# Questions on an antibody Fv against a TusA family sulfurtransferase

The target is a bacterial sulfurtransferase TusA family protein, and the binder is an antibody Fv, a heavy-chain and a light-chain variable domain. Every structure and every binding change here is computed, read from a structure prediction model's confidence in each interface; none is measured. Residues are numbered sequentially along each chain.

Target sequence: MEIKETLDTRGMVCPMPVLKTAKRIKEVAKGVLLEVLADDEGAIEDFPAWCEQTGNTFVKYEKREDYFSFIIKKGE

Starting design: VH: QVQLVQSGAEMKKPGASVKVSCKASGYTFTDSKIHWVRQAPGQGLEWMGWISPSIGLTNYAQKFQDWVTMTRDTSINTAYMELRLRSDDTAVYYCARRDSRRRGLPLDDWGQGTLVTVSS VL: DIQMTQSPSFLSASVGDRVTITCRASQGVSFLLAWYQQKPGKAPKLLIYAADKLHRGVPSRFGGSGSGTEFTLTISSLQPEDFATYYCQQSGQGGNTFGPGTKVEIK

Backbone model:
Amino acid sequence: MEIKETLDTRGMVCPMPVLKTAKRIKEVAKGVLLEVLADDEGAIEDFPAWCEQTGNTFVKYEKREDYFSFIIKKGE
Amino acid sequence: QVQLVQSGAEMKKPGASVKVSCKASGYTFTDSKIHWVRQAPGQGLEWMGWISPSIGLTNYAQKFQDWVTMTRDTSINTAYMELRLRSDDTAVYYCARRDSRRRGLPLDDWGQGTLVTVSS
Amino acid sequence: DIQMTQSPSFLSASVGDRVTITCRASQGVSFLLAWYQQKPGKAPKLLIYAADKLHRGVPSRFGGSGSGTEFTLTISSLQPEDFATYYCQQSGQGGNTFGPGTKVEIK
């Protein structure tokens, strides 16, 4: 069963949500789902591209009332 | 006032590469992605990819994945698109900026376009 | 990949007419939809962002609506300077995709 963790990057603008995620994902076990909260719309483009480039899996994003939730799975 | 000024027209043969430049002014270059969009004569707009100048992150349309390289030089506020050309790559190539403050991820500002003609 | 369609592909209308152009996405793109105007020999210009928001300097006769999979650009009273090709563009699914364009000619 995968363990879900949450990183809150709301209030940050490009490139900070990705940079904070890159730091945090090093401490996450393989196969674990990391939720990242961001209100920067640029993150919608950044996270899929970053995941592809770094070998992580972009699972989905969801629009909440005033922010986005991004689900990323730690890869190998 | 935002401006994107592109390099001049190019004539090339199939198998050559072209490197188009896009010099940005009027905003902080590293705060916005630069997108590349092309338009073949008489055709619609085709998105090629983007580069994030702050960290060099790129995203290419699948069609161009093995053919295009997008780079930037932040010391001169310039983005580059290099394409390995085939005979059907004649088009006007545009760079465009996304204003990070805008909702909906639009392309706010466009360069004037660079005609690349590929002839054998 | 997401498919984008526009209808009509071409229209001819008189000055003063109300013009409606429809854009459809094969998957939901939420509000992440923009409209551009392009005149011959020129770069595209942004008209509408976030589905329904007017870009600065764009005349108020232009309007956008829709969400999800179906979007509309309206020109409430067509002017001679509005003859152009209009493109929608989504940014919410699988990168960015432009619609095929709608060419508007003034009679």

In the starting model, the heavy chain covers an acidic helical stretch of the target. Its Lys33 and Arg98 form salt bridges with target Glu45, Lys33 also pairs with Asp46, and Arg103 pairs with Glu41. Heavy-chain Leu57 rests on target Ala49, Trp50 and Gln53, Ile55 on Pro15, and Leu105 on Glu41, Ile44 and Glu45. The light chain adds Phe31 against target Glu41 and Lys63, a backbone hydrogen bond from Gly92 to Tyr61, and a hydrogen bond from Asn96 to Glu45. This design is the first running best.

1. Light-chain Ser30, in CDR-L1, has no steady contact with the target, while Gly92, in CDR-L3, gives its backbone hydrogen bond to target Tyr61. Does swapping Ser30 to Asp and Gly92 to Asp together reduce the binder's predicted affinity for the target? Yes, it reduces it, so the running best stays. Asp92 still hydrogen-bonds to Tyr61 and Asp30 only grazes Lys63, but light-chain Asn96 loses its bond to Glu45. Perhaps a side chain is unwelcome where glycine had none, though the pair cannot be separated.

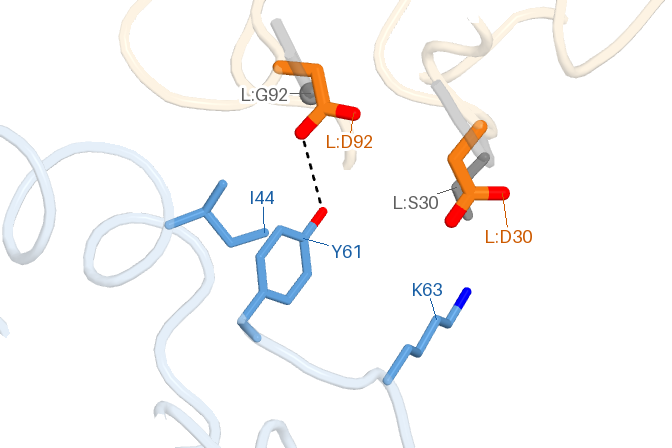
Light-chain Gly92 to Asp and Ser30 to Asp near target Ile44, Tyr61 and Lys63, with the old side chains gray, the new ones orange and the target's residues blue. Dashes in these pictures mark polar contacts in a single prediction; the discussion ignores those that don't recur across predictions.

2. Heavy-chain Leu105, in CDR-H3, lies against target Glu41, Ile44 and Glu45. If we swap in the Leu105 to Ile mutant, is the binder predicted to hold onto the target any differently? Yes, it loses hold, and the swap is dropped. The model cannot place Ile105 with confidence. The two side chains are equally greasy and equal in size, so the difference probably lies in their shape.

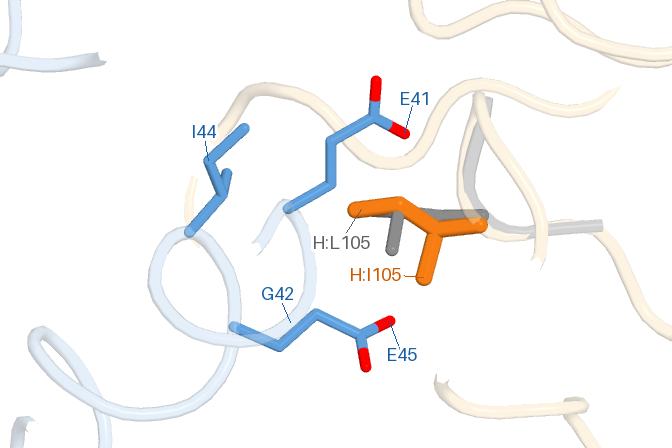
Heavy-chain Leu105 to Ile near target Glu41, Gly42, Ile44 and Glu45.

3. Heavy-chain Arg98, in CDR-H3, forms a salt bridge with target Glu45. Is Arg98 to Phe predicted to weaken or strengthen binding to the target? It weakens it, by a large margin, and Arg98 stays. Phe98 has no dependable position in the model. A likely reason is that an uncharged ring cannot replace a positive charge facing an acid.

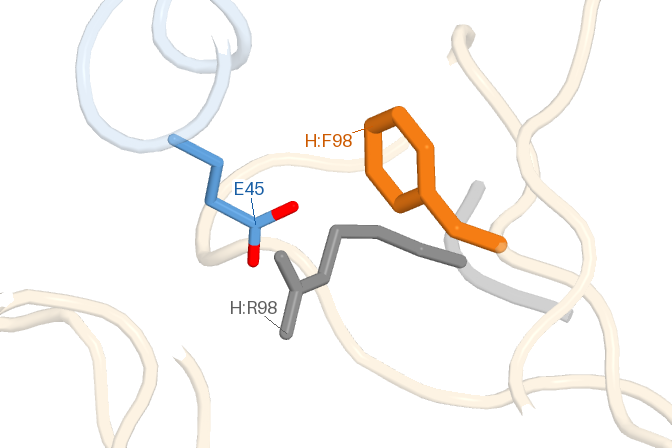
Heavy-chain Arg98 to Phe near target Glu45.

4. The same Arg98, with the same salt bridge to target Glu45, can also be exchanged for a ring that carries a hydroxyl. If the binder carried Arg98 to Tyr, would its predicted binding to the target get stronger? No, it would weaken instead, though less severely than with Phe, and the running best is unchanged. Tyr98 is not confidently placed either. Tyr is polar but uncharged, so the missing positive charge again seems the likeliest cause.

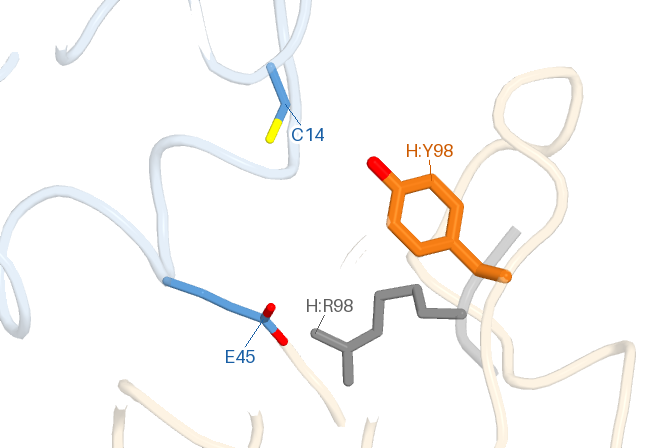
Heavy-chain Arg98 to Tyr near target Cys14 and Glu45.

5. Now two CDR-H3 residues change at once: heavy-chain Arg98, bridged to target Glu45, and Leu105, resting on Glu41, Ile44 and Glu45. Does the mutant with Arg98 to Thr and Leu105 to Ser have reduced predicted affinity for the target? Yes, far lower, and neither swap is kept. The model is unsure where either new side chain goes. Charge and greasy surface are both given up, which plausibly explains the drop, but not how much each swap contributes.

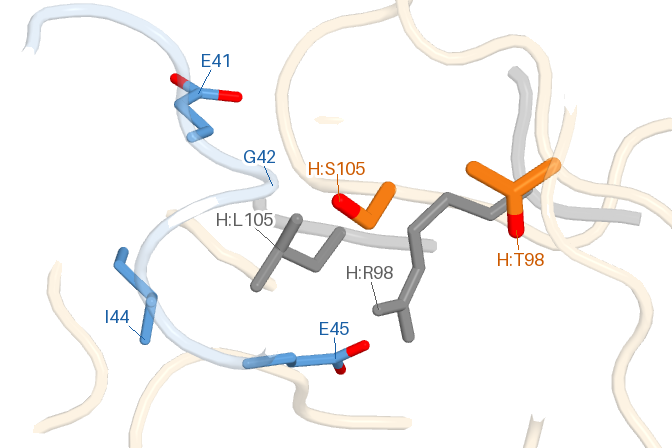
Heavy-chain Leu105 to Ser and Arg98 to Thr near target Glu41, Gly42, Ile44 and Glu45.

6. Heavy-chain Lys33, in CDR-H1, rests on target Glu45 and forms salt bridges with Glu45 and Asp46; light-chain Gly94, in CDR-L3, has no steady contact. If we swap in Lys33 to Tyr and Gly94 to Tyr, is the binder predicted to hold onto the target any differently? Yes, it holds on better, and both swaps join the running best. Tyr33 now lies against target Cys14, Pro15 and Asp46 and hydrogen-bonds to Asp46, while Tyr94 still has no steady contact. Tyr33 may help by combining an aromatic face with a polar group, but the pair was tested only together.

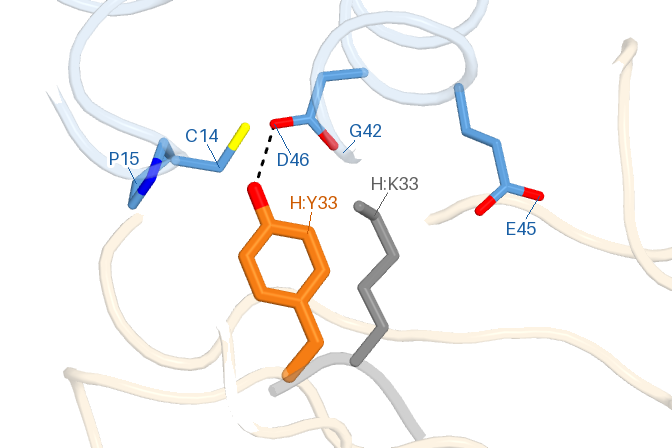
Heavy-chain Lys33 to Tyr near target Cys14, Pro15, Gly42, Glu45 and Asp46.

7. In this new running best, heavy-chain Arg98 has only a light contact with target Gly42, and light-chain Val29, in CDR-L1, has no steady one. Is the mutant with Arg98 to Gly and Val29 to Ile predicted to weaken or strengthen binding to the target? It weakens it greatly, and both swaps are dropped. Neither new residue is confidently placed. Arg98 was touching so little that the contacts alone do not explain the size of the loss.

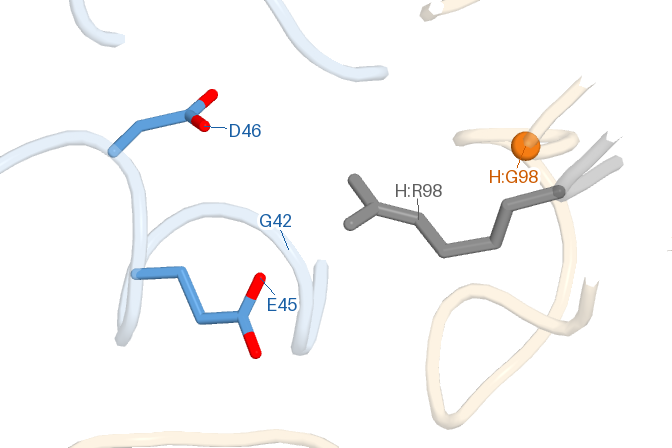
Heavy-chain Arg98 to Gly near target Gly42, Glu45 and Asp46.

8. Light-chain Asn96, in CDR-L3, hydrogen-bonds to target Glu45. If the binder carried Asn96 to Ser, would its predicted binding to the target get stronger? No, binding would stay about the same, and Asn96 is retained. Ser96 has no steady contact, and heavy-chain Trp50 also loses a hydrogen bond to Glu45. The likely reading is that these polar contacts add little here.

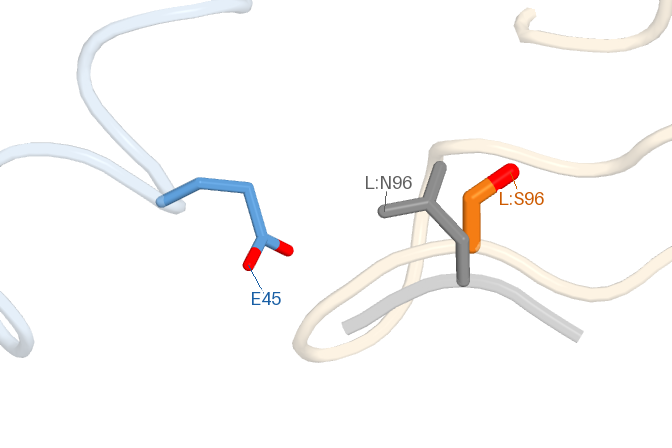
Light-chain Asn96 to Ser near target Glu45.

9. Heavy-chain Ser52, in CDR-H2, just brushes target Pro15, while Arg103, in CDR-H3, forms a salt bridge with Glu41. Does swapping Ser52 to Gln and Arg103 to Lys reduce the binder's predicted affinity for the target? No, it raises it, and both swaps are carried forward. Gln52 now rests firmly on Pro15, whereas Lys103 has only a slight contact with Glu41. The longer Gln side chain may account for the gain, but no mutant tests it alone.

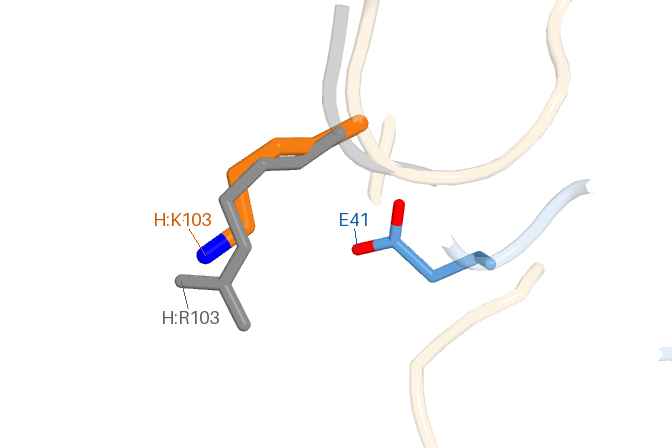
Heavy-chain Arg103 to Lys near target Glu41.

10. Heavy-chain Arg101 lies against target Val13, and Leu105 now rests on Glu41 and Gly42; both are in CDR-H3. If we swap in Arg101 to Leu and Leu105 to Pro, is the binder predicted to hold onto the target any differently? Yes, it loses hold badly, and the running best stands. Leu101 scarcely meets Val13, and Pro105 has no steady contact. Losing Leu105's greasy contact is a plausible cause, but the swaps are not separated.

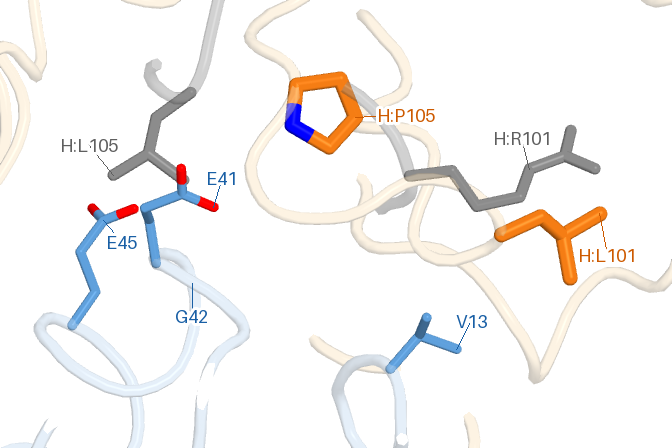
Heavy-chain Leu105 to Pro and Arg101 to Leu near target Val13, Glu41, Gly42 and Glu45.

11. The side chain of heavy-chain Ser100, in CDR-H3, hydrogen-bonds to the backbone of target Cys14. Is Ser100 to Tyr predicted to weaken or strengthen binding to the target? It weakens it, so Ser100 stays. Tyr100 lies against Val13 instead, and heavy-chain Asn59 loses a hydrogen bond to Glu45. The much larger side chain probably fits poorly where a small one sat.

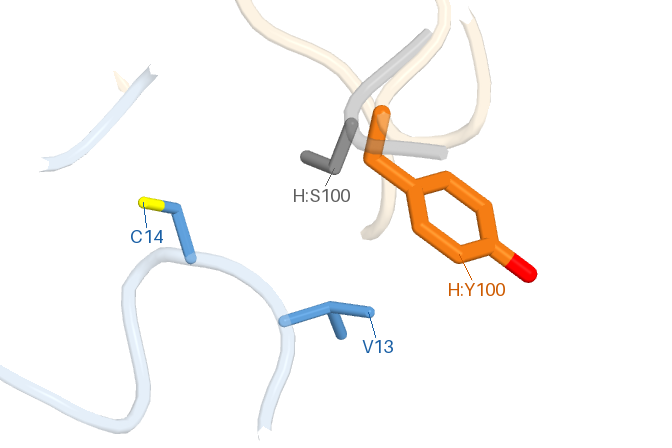
Heavy-chain Ser100 to Tyr near target Val13 and Cys14.

12. Heavy-chain Leu57, in CDR-H2, rests on target Asp46, Ala49 and Trp50, while Arg102, in CDR-H3, has no steady contact. If the binder carried Leu57 to Lys and Arg102 to Lys, would its predicted binding to the target get stronger? No, it would weaken instead, and by a lot; neither swap is kept. Neither lysine is confidently placed. A charged side chain is probably a poor replacement for a greasy one against Ala49 and Trp50, though Arg102's share is unknown.

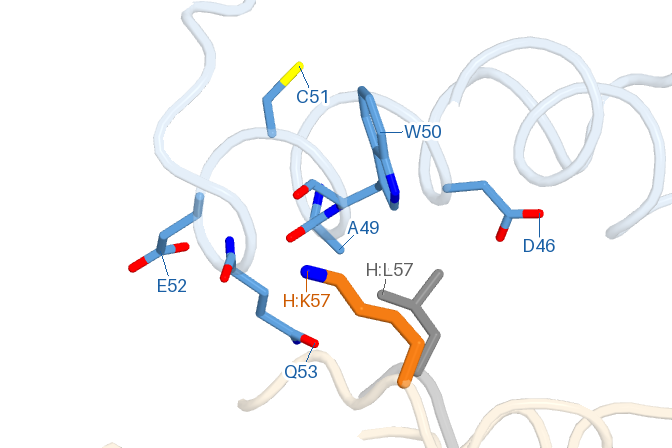
Heavy-chain Leu57 to Lys, laid onto the earlier design's pose, near target Asp46, Ala49, Trp50, Cys51, Glu52 and Gln53.

13. Heavy-chain Gln52 rests on target Pro15, and light-chain Ser91, in CDR-L3, only skims Glu45. Does the mutant with Gln52 to Phe and Ser91 to Lys have reduced predicted affinity for the target? Yes, it is sharply reduced, and the running best remains. Phe52 covers both Pro15 and Leu19, Lys91 still only skims Glu45, and heavy-chain Arg98 regains its salt bridge with Glu45. Against that, heavy-chain Leu57 loses Asp46 and Ala49. The bulky ring may disturb its surroundings, but the contacts do not settle it.

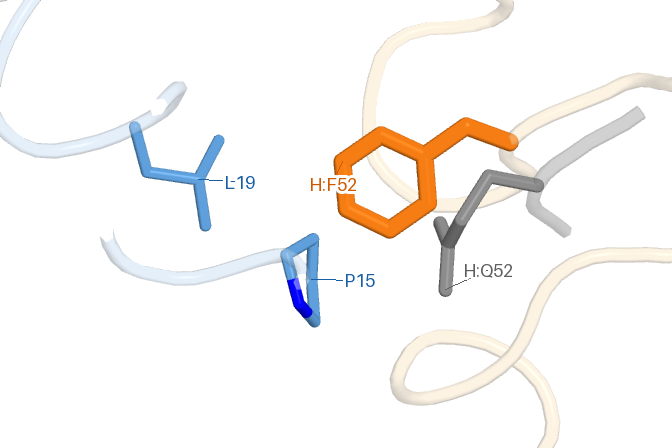
Heavy-chain Gln52 to Phe near target Pro15 and Leu19.

14. Light-chain Phe31, in CDR-L1, lies against target Glu41. If we swap in the Phe31 to Tyr mutant, is the binder predicted to hold onto the target any differently? Not really; it is about the same as before, and Phe31 is kept. Tyr31 keeps the contact and adds a hydrogen bond to Glu41. The aromatic ring, common to both, is probably what counts.

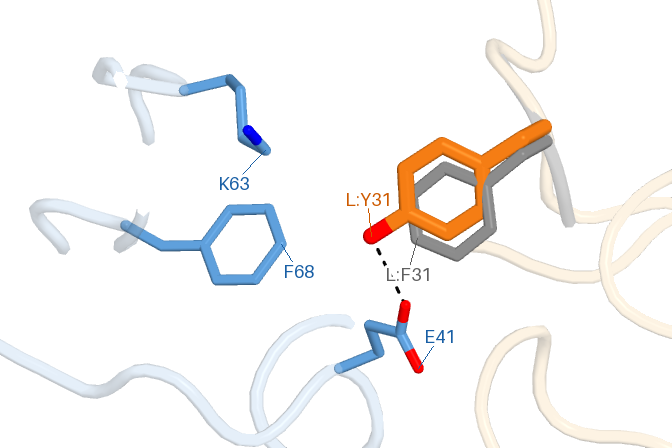
Light-chain Phe31 to Tyr near target Glu41, Lys63 and Phe68.

15. Two CDR-H2 neighbors change next: heavy-chain Leu57, on target Asp46, Ala49 and Trp50, and Thr58, which hydrogen-bonds to Gln53 through both backbone and side chain. Is the mutant with Leu57 to Val and Thr58 to Ser predicted to weaken or strengthen binding to the target? It weakens it severely, and both swaps are dropped. Val57 touches Ala49, Trp50 and Gln53 but not Asp46, and Ser58 keeps only the backbone bond. The shorter Val probably fills the site less well, though the two effects are mixed.

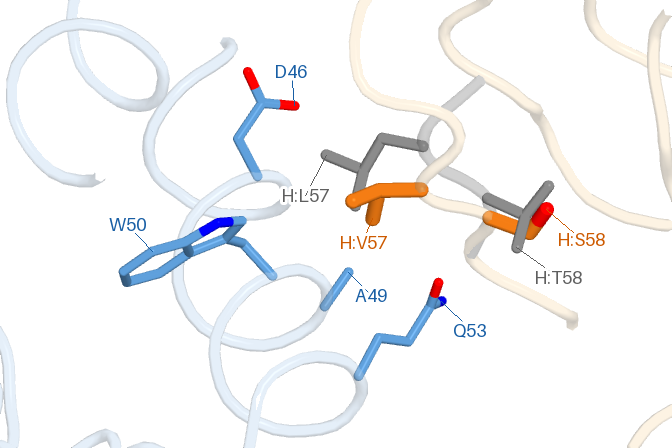
Heavy-chain Leu57 to Val and Thr58 to Ser near target Asp46, Ala49, Trp50 and Gln53.

16. Heavy-chain Gly104, in CDR-H3, sits lightly by target Glu41, and light-chain Gly92 by Ile44 and Glu45. If the binder carried Gly104 to Gln and Gly92 to Lys, would its predicted binding to the target get stronger? No, it would weaken instead, by a wide margin, and both glycines stay. The new side chains make only slight contacts, while heavy-chain Leu105 loses Glu41 and light-chain Gln93 loses Tyr61. Added bulk at one or both glycines is the likely trouble.

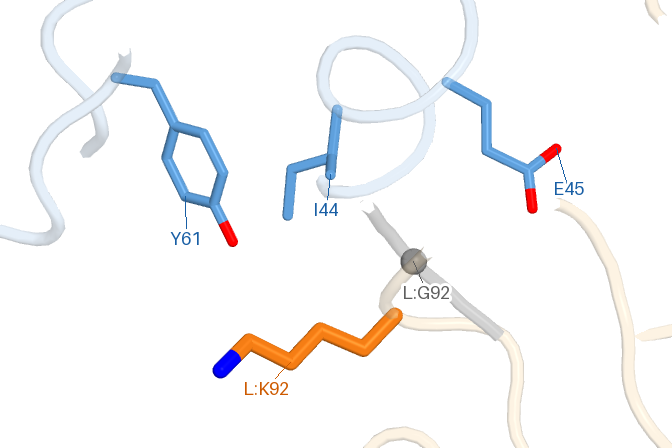
Light-chain Gly92 to Lys near target Ile44, Glu45 and Tyr61.

17. Heavy-chain Ser54, in CDR-H2, meets target Pro15 only in passing, and Leu57 rests on Asp46, Ala49 and Trp50. Does swapping Ser54 to Lys and Leu57 to Val reduce the binder's predicted affinity for the target? Yes, it reduces it, and the running best holds. Lys54 gains contact with Pro15 and Leu19, but Val57 again misses Asp46. The smaller Val may be what costs, though Lys54 cannot be cleared.

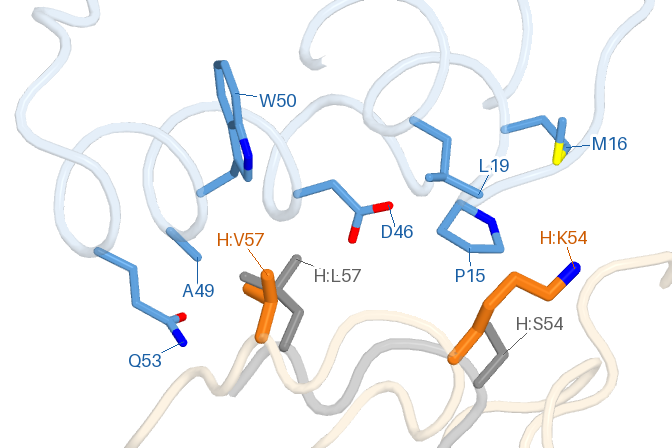
Heavy-chain Leu57 to Val and Ser54 to Lys near target Pro15, Met16, Leu19, Asp46, Ala49, Trp50 and Gln53.

18. Light-chain Val29, in CDR-L1, has no steady contact with the target. If we swap in the Val29 to Ser mutant, is the binder predicted to hold onto the target any differently? Yes, it holds on better, and Ser29 becomes part of the running best. Ser29 itself barely reaches Tyr61. Elsewhere, heavy-chain Gly104 gains a backbone hydrogen bond to Glu41, Leu105 reaches Glu45 and light-chain Phe31 reaches Ile44, while heavy-chain Ser100 loses its bond to Cys14. The benefit is probably indirect, from a smaller, more polar residue beside the interface.

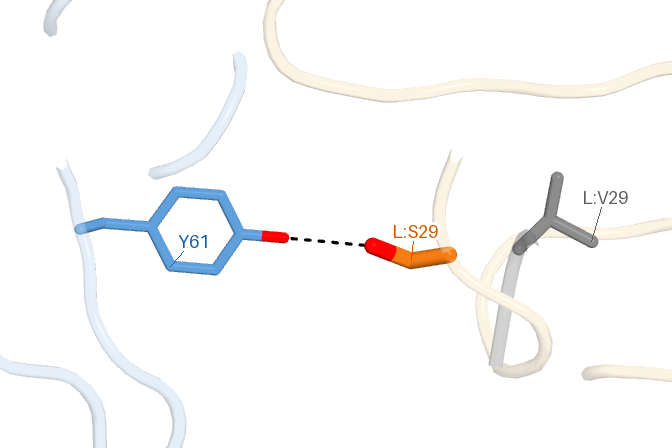
Light-chain Val29 to Ser near target Tyr61.

The last running best is the overall best, predicted to bind far better than the start. It carries heavy-chain Tyr33, Gln52 and Lys103 and light-chain Ser29 and Tyr94.

Final design: VH: QVQLVQSGAEMKKPGASVKVSCKASGYTFTDSYIHWVRQAPGQGLEWMGWIQPSIGLTNYAQKFQDWVTMTRDTSINTAYMELRLRSDDTAVYYCARRDSRRKGLPLDDWGQGTLVTVSS VL: DIQMTQSPSFLSASVGDRVTITCRASQGSSFLLAWYQQKPGKAPKLLIYAADKLHRGVPSRFGGSGSGTEFTLTISSLQPEDFATYYCQQSGQYGNTFGPGTKVEIK

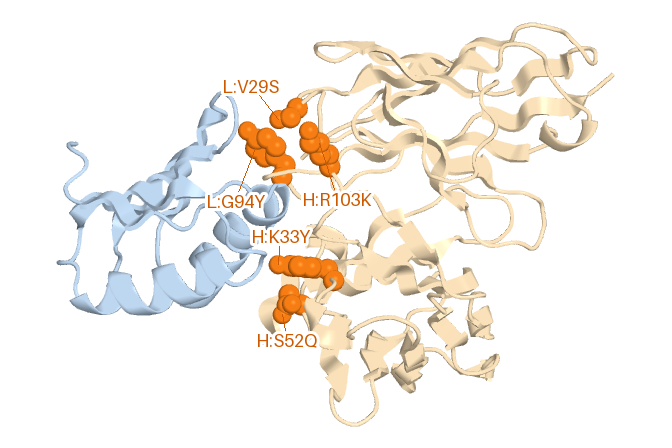
The whole final complex, with the target pale blue, the binder pale orange and the side chains that differ from the start as orange spheres.

What does this target want from a binder? The predictions favor a heavy chain that combines greasy and polar contacts along the helical stretch from Glu41 to Gln53. Leu57 should stay a full-sized greasy residue against Asp46, Ala49 and Trp50: both mutants with Val and the one with Lys do worse, though always alongside another swap. Leu105 is just as particular, since even Ile alone lowers the prediction. Arg98 is best left alone; all four replacements lose, even though its salt bridge comes and goes between models.

At heavy-chain position 33, Tyr suits Cys14 and Asp46, and at position 52, Gln suits Pro15, with the caution that each arrived with a partner. On the light chain, position 31 wants an aromatic ring, Phe or Tyr, and position 29 favors a small polar Ser. Asn96 appears replaceable by Ser.

The predictions advise against a large Tyr at heavy-chain position 100, and, less certainly, against side chains in place of light-chain Gly92 or heavy-chain Gly104. New contacts alone are no guarantee: Phe52 and Lys54 both gained some in mutants that fared worse.